# Nanobody recognition of a RelE/ParE family toxin

The nanobody covers a surface formed by helices, a strand and the C-terminal tail of a type II toxin-antitoxin system RelE/ParE family toxin from Poribacteria bacterium. All structures and binding outcomes here are predictions from a modelled interface, not measurements.

Target sequence: MAQARVVFYRERSGQVPIQKWLEDLPKQHRRKCQLAIENLQKVGHRLKHPHVHRLTDGIYELRTRFGTNQYRILYFWYGSTIAVLTHGIAKKSSAVPQNEVQRARRRKRDFEQNPSLHTQEIG

Starting nanobody: QVQLQESGGGLVQAGGSLRLSCTYSGQNVLILAMGWFRQAPGKERETVATIGFLSSRPQYADAVKGRFTISRDNAKDTVYLEMNSLKPEDTAVYYCASATIRRRGITFDNWGQGTQVTVSS

Here is the predicted structure of the unmutated complex.
């Protein structure tokens, strides 16, 4: 059994960017994103293209869509079993914008320096 | 705010079965889990079963394990509690609740009105 533990990235302020992003989505779109997150939790590192894509510096994108809306949830691994979801984006072009990748990299660095501060448990 | 509506309670003989339903609507909040809770007269409310919306595995109180099954149907926005081999000590008001992120954990902070289950001997 190679399940992952999924957590949300929590900012020092206490805010949880992926939570706010999910709550702002229309219900059916949010449901698709939640199913993708559940699949990542169940399958862990075995989850492959086309459901995930490796970006740079240990940043991955979890991929889903509803209709013509393409969604990406950026995440990284901490240790071998924890997937940390940094934030979500609605993809407007063929690639995730570099500023969003850099945001995920900064969050990864912050998390690695103080995991307990930046962990939001989700169940 | 999430609206929860329970149904399916009633009177049943010991050894019988019931299926409770909880529909949820009006979601502008991320629901991370739903659960069934119960409260018998003069007792504290207790957890019966929970199911995560981002988790693959339900959790059960020891007293109901093997007899009750919680499940969800996302297409119908409904969570069920299938109750089998009912005993008189299962008599209680059963509440559906939903959980959101609060502080560093999740909290069941939204509750239905409850549905009565009565098991006669």
């Amino acid at each position: 059994m190679a399940q992952a533990r999924v957590v949300f990235y929590r900012e020092r302020s206490g805010q949880v960017p992926i939570q706010k992003w999910l709550e702002d989505l229309p219900k059916q779109h949010r449901r698709k994103c939640q199913l993708a997150i559940e699949n990542l939790q169940k399958v862990g590192h075995r989850l492959k293209h086309p459901h995930v894509h490796r970006l740079t510096d240990g940043i991955y994108e979890l991929r889903t869509r509803f209709g013509t809306n393409q969604y990406r949830i950026l995440y990284f691994w901490y240790g071998s079993t924890i997937a940390v979801l940094t934030h979500g984006i609605a993809k407007k072009s063929s690639a995730v914008p570099q500023n969003e990748v850099q945001r995920a990299r900064r969050r990864k660095r912050d998390f690695e320096q103080n995991p307990s501060l930046h962990t939001q448990e989700i169940g | 705010q999430v609206q929860l509506q329970e149904s399916g309670g009633g009177l049943v003989q010991a050894g019988g079965s019931l299926r409770l339903s909880c529909t949820y609507s009006g979601q502008n909040v991320l629901i991370l889990a739903m659960g069934w809770f119960r409260q018998a007269p003069g007792k504290e409310r207790e957890t019966v079963a929970t199911i995560g919306f981002l988790s693959s595995r339900p959790q059960y109180a020891d007293a109901v394990k093997g007899r009750f099954t919680i499940s969800r149907d996302n297409a119908k926005d409904t969570v069920y509690l299938e109750m089998n081999s009912l005993k008189p000590e299962d008599t209680a008001v059963y509440y559906c609740a939903s959980a959101t992120i609060r502080r560093r954990g999740i909290t069941f902070d939204n509750w239905g009105q409850g549905t009565q289950v009565t098991v006669s001997s």

Numbering is sequential along each chain and follows no antibody scheme. Initially, binder L30 in CDR1, L54 in CDR2 and I101 in CDR3 surround target F8, while binder L32 and I106 meet target I122 in the tail. Framework residues R72 and D77 form salt bridges to the helical surface. Each round modifies the parent, the best design so far.

## The surface between target F8 and the tail

In round 1, L32→Y/A33→L/L54→F is predicted to strengthen binding and becomes the parent. Y32 keeps target I122, reaches F8 and hydrogen-bonds to Q19. F54 adds target L22 and I122 to the leucine's contacts, and L33 reaches target G123, although binder I101 loses target F8. The larger side chains plausibly fill space between helices and tail, but their contributions are not separated.

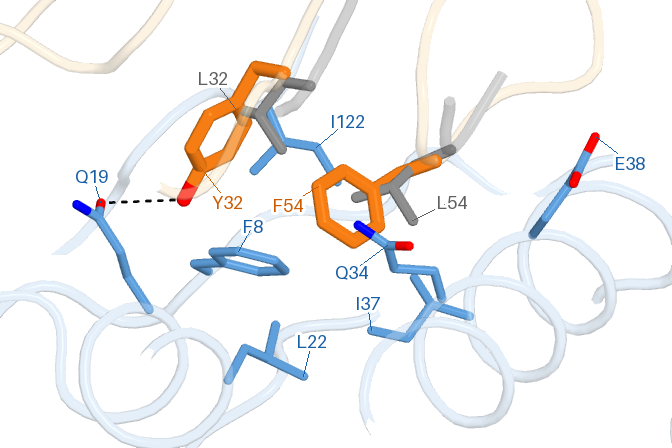
L54→F and L32→Y near target F8, Q19, L22 and I122, with old side chains gray, new ones orange and target residues blue. Throughout, dashed lines are the polar contacts of just the one model drawn; the text goes by what most predictions agree on, which may be fewer bonds.

Round 2 introduces I101→L/I106→L, which the calculation favors, and both changes are kept. L101 retains target Q19 and Q120 and adds V16, while L106 stays against target I122. Binder R104 also moves away from the like charge of target R10. Shifting the side-chain branch away from the backbone may let CDR3 settle more comfortably.

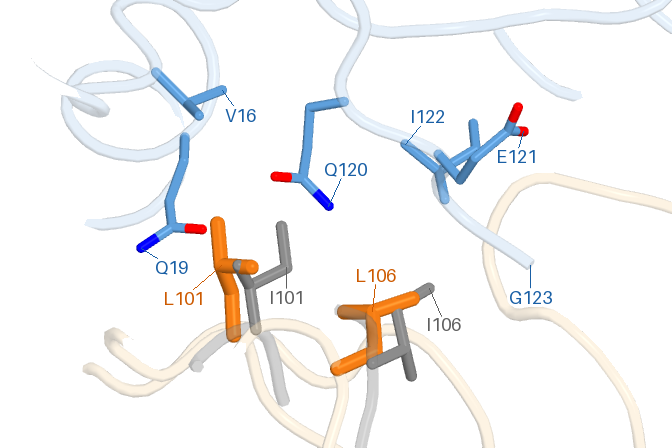
I101→L and I106→L beside target V16, Q19, Q120 and I122.

## The flanks of the site

In round 3, F53→S/R57→K leaves predicted binding about the same, so the parent stands. Both residues at position 53 only graze target Q34, and K57 loses the arginine's hydrogen bond to target Q3. Neither the ring nor that bond appears essential here.

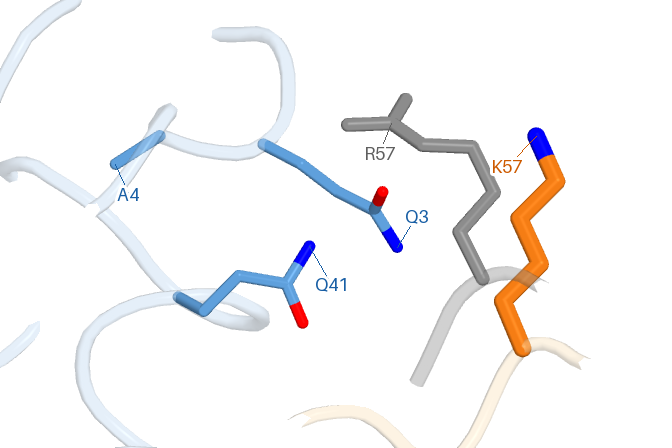
R57→K near target Q3, A4 and Q41.

Round 4 tests L33→H/R57→H/L106→Y, which is strongly disfavored by the calculation. H33 loosens from target G123, H57 loses the bond to target Q3, and Y106 leaves target I122. Binder F54 also trades target F8, L22 and Q34 for V6 and E38, suggesting that polar rings beside the tail disturb the wider fit.

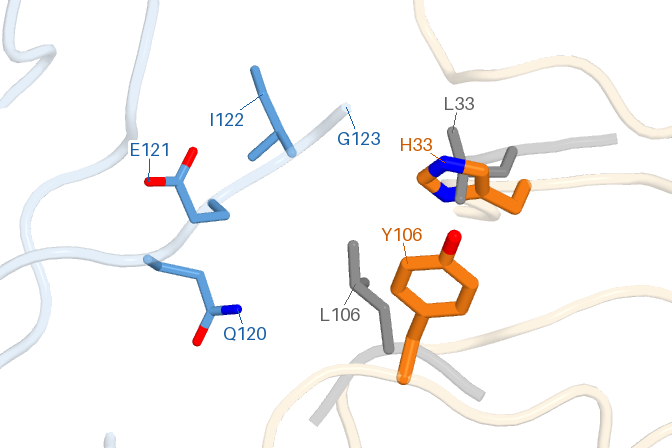
L106→Y and L33→H beside target Q120 through G123.

For V29→I/L30→I/S56→R in round 5, the calculation shows no clear preference, and the parent remains. R56 gains a salt bridge to target E38, whereas I30 loses target Q19 and the backbone hydrogen bond to E23. I29 makes no lasting contact. The gain and losses may offset each other.

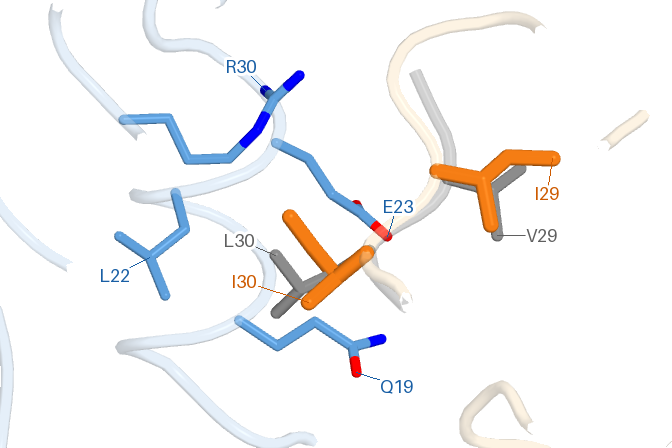
L30→I and V29→I near target Q19, L22, E23 and R30.

In round 6, S55→T/L106→S is predicted to weaken binding greatly. T55 settles against target Q41, but S106 loses target I122, and binder Y32 parts from target F8 and Q19. A small polar serine is probably a poor substitute for leucine against the tail's isoleucine.

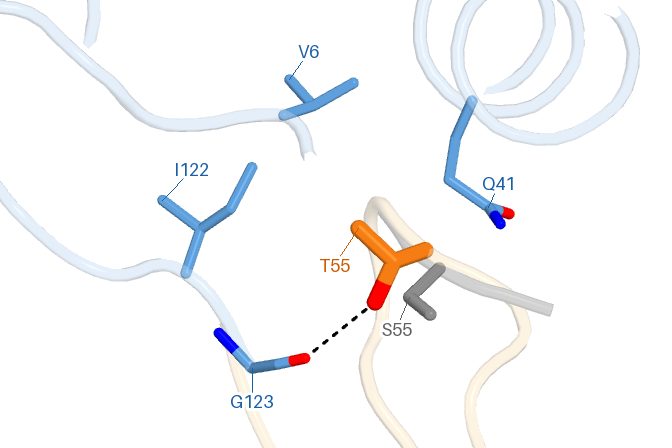
S55→T near target V6, Q41, I122 and G123.

Round 7 applies S55→T/R103→G, which is favored by the calculation and carried forward. Where serine made only glancing contacts, T55 rests on target Q41 and I122 and hydrogen-bonds to the G123 backbone. Binder F53 and F54 gain backbone hydrogen bonds to target Q34 and E38, respectively. G103 replaces an unengaged arginine and may ease the loop's conformation. Credit cannot be divided, but the result points to L106→S as the liability in round 6.

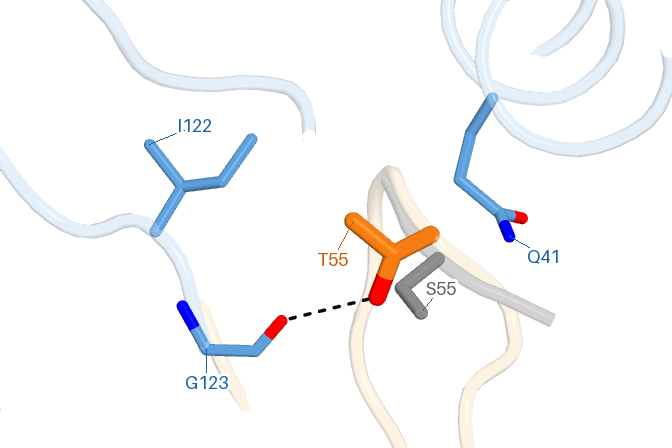
S55→T beside target Q41, I122 and G123.

## CDR3 and the tail backbone

In round 8, the calculation strongly disfavors L101→H/R104→V. H101 keeps the leucine's partners and adds a hydrogen bond to target Q120. V104, however, loses the arginine's hydrogen bonds to the backbone of target S116, L117 and T119, and its own backbone bond to Q120. Valine's side chain cannot donate hydrogen bonds, making this loss the likelier cause.

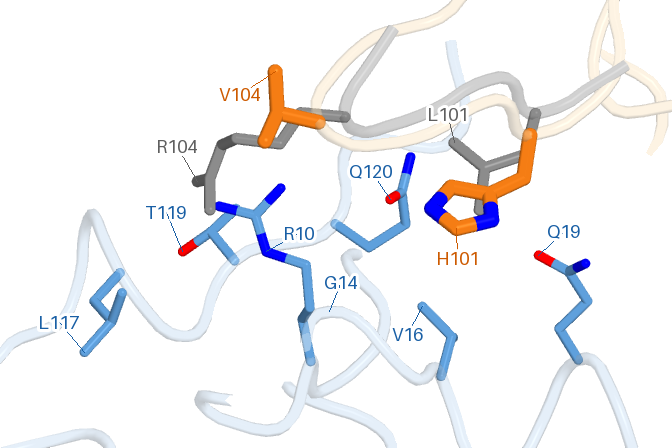
L101→H and R104→V near target R10, Q19, L117, T119 and Q120.

Round 9 makes N28→I/G103→W, and predicted binding weakens sharply. Neither original residue has substantial target contact, and the variant cannot be placed reliably on the target, so contacts do not explain the result.

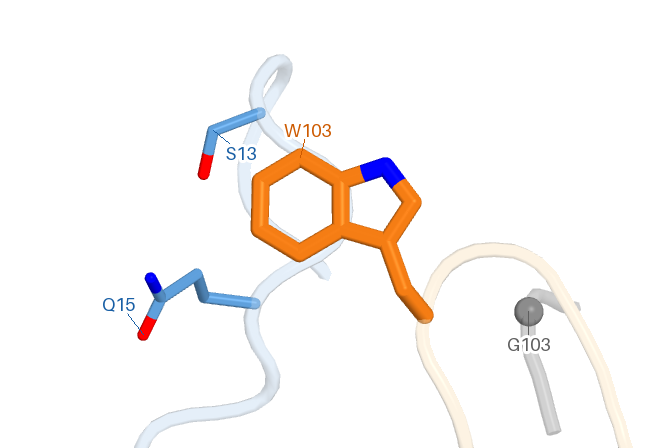
G103→W near target S13 and Q15.

## The helical face and its neighbours

In round 10, F54→L/R104→H is disfavored by the calculation. L54 keeps target F8, Q34 and I122 but loses L22, I37 and the backbone bond to E38. H104 hydrogen-bonds to target R10 instead of the tail. Removing the like-charge pairing with R10 apparently does not compensate for these losses.

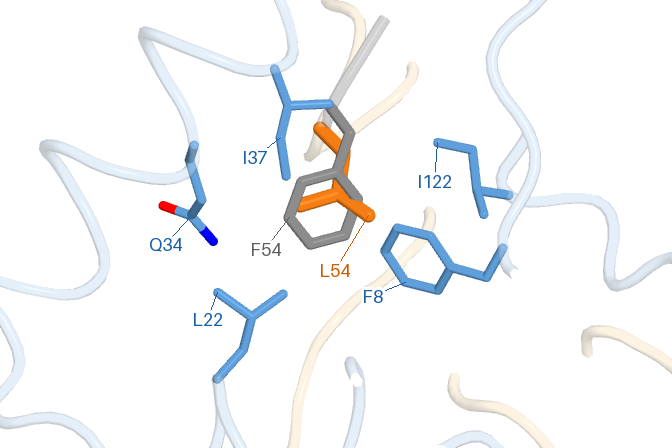
F54→L among target F8, L22, Q34, I37 and I122.

Round 11 brings V29→Y/L30→H/R57→S, which is predicted to weaken binding. Y29 gains a hydrogen bond to target K27, and H30 bonds to target Q19 and E23 but loses L22. Position 57 stays marginal, and binder L101 loses target Q19. The new polar bonds, which compete with water, may be worth less than the lost packing.

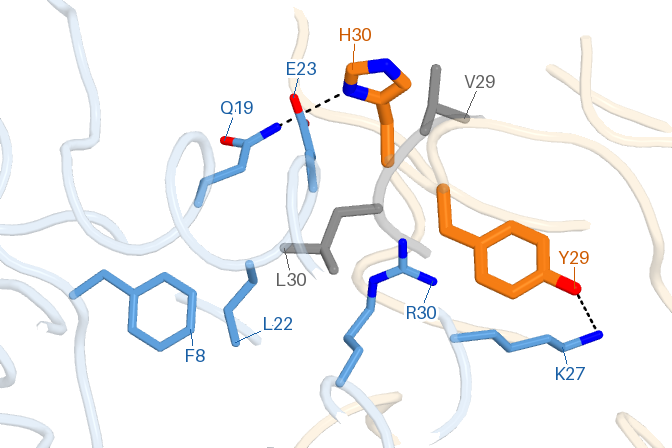
L30→H and V29→Y near target Q19, L22, E23 and K27.

The calculation strongly disfavors S56→E/L101→F in round 12. S56 had hydrogen-bonded to target E38; glutamate places a negative charge there, while forming a salt bridge to target K42. F101 keeps the leucine's partners, but binder Q27 and L30 lose backbone bonds to the target. Charge repulsion and crowding by the ring are both plausible causes.

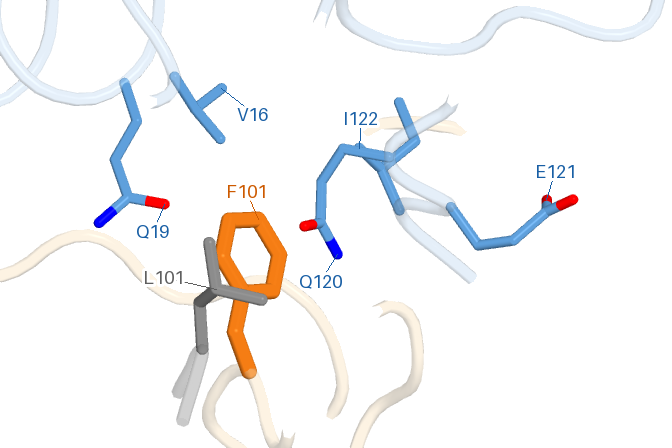
L101→F near target V16, Q19 and Q120.

In round 13, V29→K/Y32→L/F54→S is predicted to weaken binding severely. Position 29 remains peripheral, but L32 and S54 only brush the surface the rings had covered, and their hydrogen bonds to target Q19 and E38 disappear. Binder T55 also releases the tail. The smaller residues probably leave the hydrophobic centre underfilled.

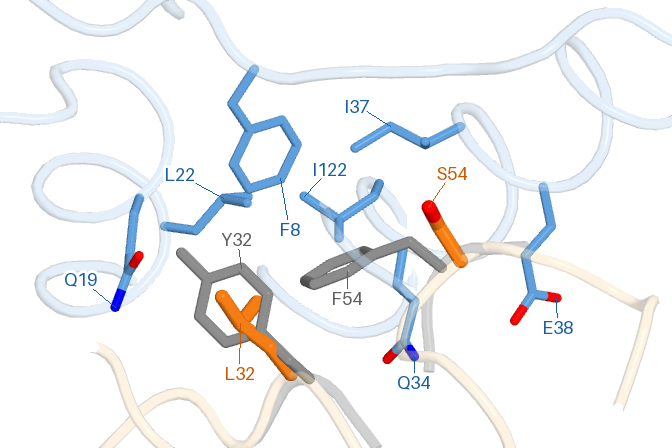
F54→S and Y32→L near target F8, Q19, I37 and I122.

Round 14 examines T55→L/L101→N, which the calculation disfavors by a wide margin. L55 holds target Q41 but loses I122 and, lacking a hydroxyl, the bond to G123. N101 hydrogen-bonds to target Q19 and Q120 but no longer packs against Q19. Binder F54 and S56 lose their bonds to target E38, suggesting that CDR2 shifts.

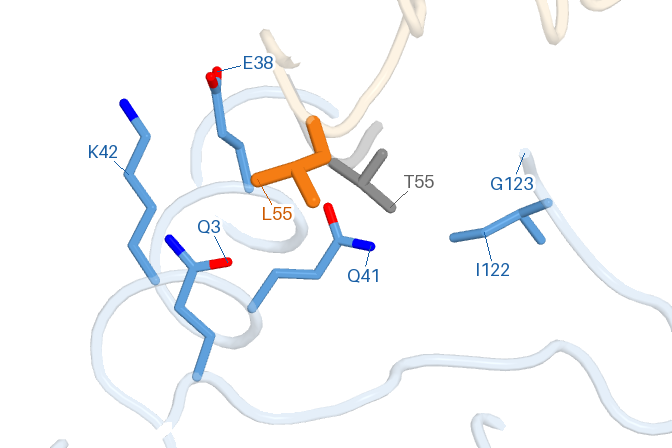
T55→L near target E38, Q41, I122 and G123.

With T55→S/L101→G in round 15, predicted binding is much weaker. S55 preserves the bond to target G123 but loses I122. Glycine leaves target Q19 and Q120 almost untouched, and binder R104 loses its backbone bond to Q120. Both changes remove nonpolar surface, and either could contribute.

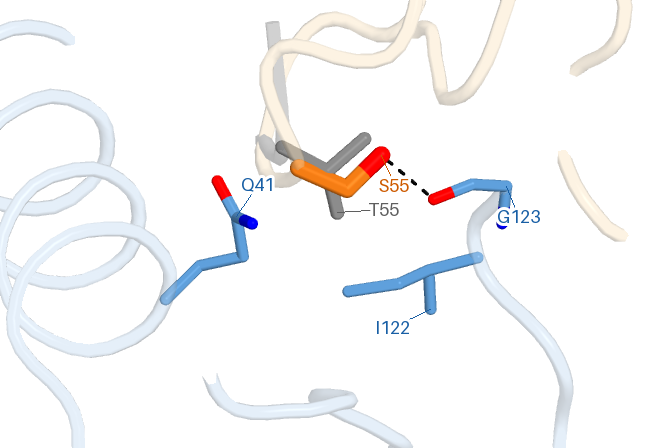
T55→S beside target Q41, I122 and G123.

In round 16, N28→P/L30→W is strongly disfavored by the calculation. Position 28 still makes no stable contact. W30 lies against target E23 but loses the backbone bond to it, along with Q19 and L22, while binder V29 moves onto target E23 and R30. The bulky indole, the rigid proline or both may reshape CDR1.

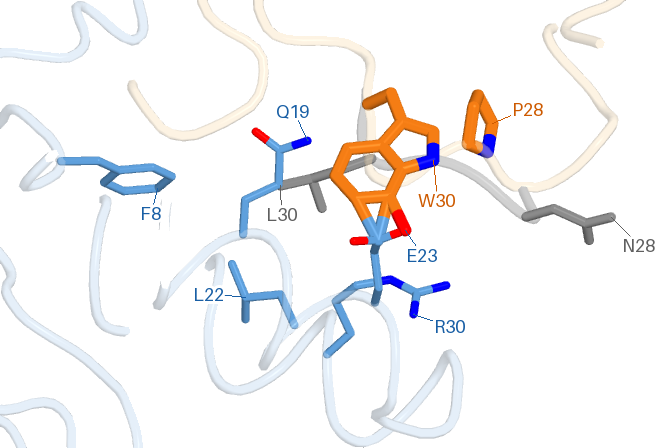
L30→W and N28→P near target Q19, L22, E23 and R30.

Round 17 combines Q27→L/F54→V/R57→W and is predicted to weaken binding markedly. L27 loses the backbone bond to target R30. V54 retains target F8, I37 and I122 but gives up L22, Q34 and the bond to E38, and W57's new contact with target Q41 does not compensate. This fits a preference for a large ring at position 54, although no round changes that residue alone.

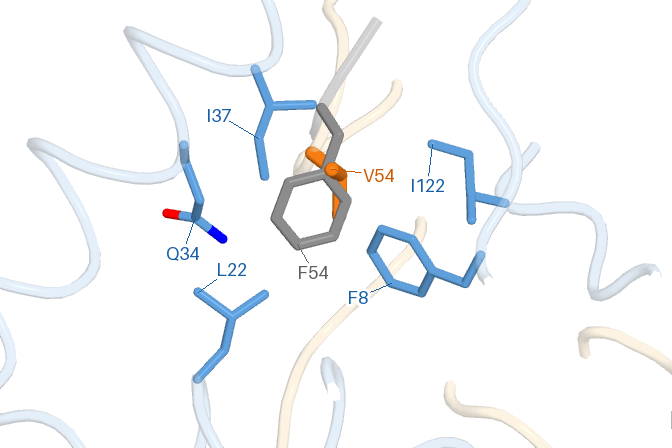
F54→V among target F8, L22, Q34, I37 and I122.

## The complete interface

The best design comes from round 7 and carries L32→Y/A33→L/L54→F/S55→T/I101→L/R103→G/I106→L. The calculation favors it strongly over the start and models its interface with confidence.

Final nanobody: QVQLQESGGGLVQAGGSLRLSCTYSGQNVLIYLMGWFRQAPGKERETVATIGFFTSRPQYADAVKGRFTISRDNAKDTVYLEMNSLKPEDTAVYYCASATLRGRGLTFDNWGQGTQVTVSS

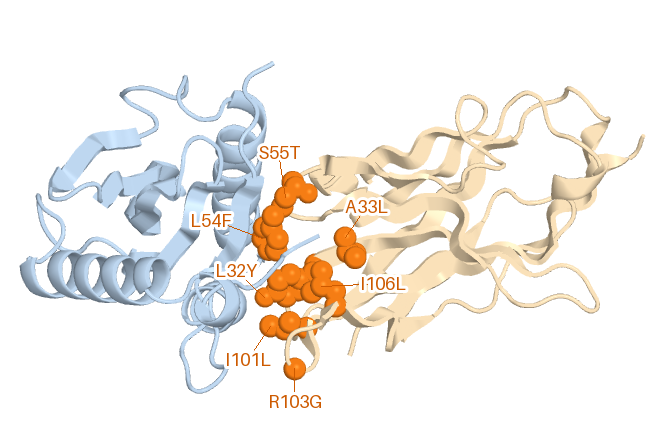
The final complex, with the target pale blue, the binder pale orange and side chains that differ from the start as orange spheres.

The predictions favor aromatic residues at binder positions 32 and 54 that span target F8 and I122, supported by leucines at 30, 33, 101 and 106. Around this centre they favor well-placed hydrogen-bond donors: threonine at 55 for target G123, and arginine at 104 for the backbone leading into the tail, despite nearby target R10. Framework R72 and D77 retain salt bridges to target E38 and K27, although neither is varied.

Because changes come in groups, what to avoid is inferred. The calculation disfavors designs that shrink binder position 54, replace the interface leucines with polar, tiny or bulky residues, remove R104, or place an acid beside target E38. Additional polar contacts generally do not rescue predicted binding once the central packing is lost.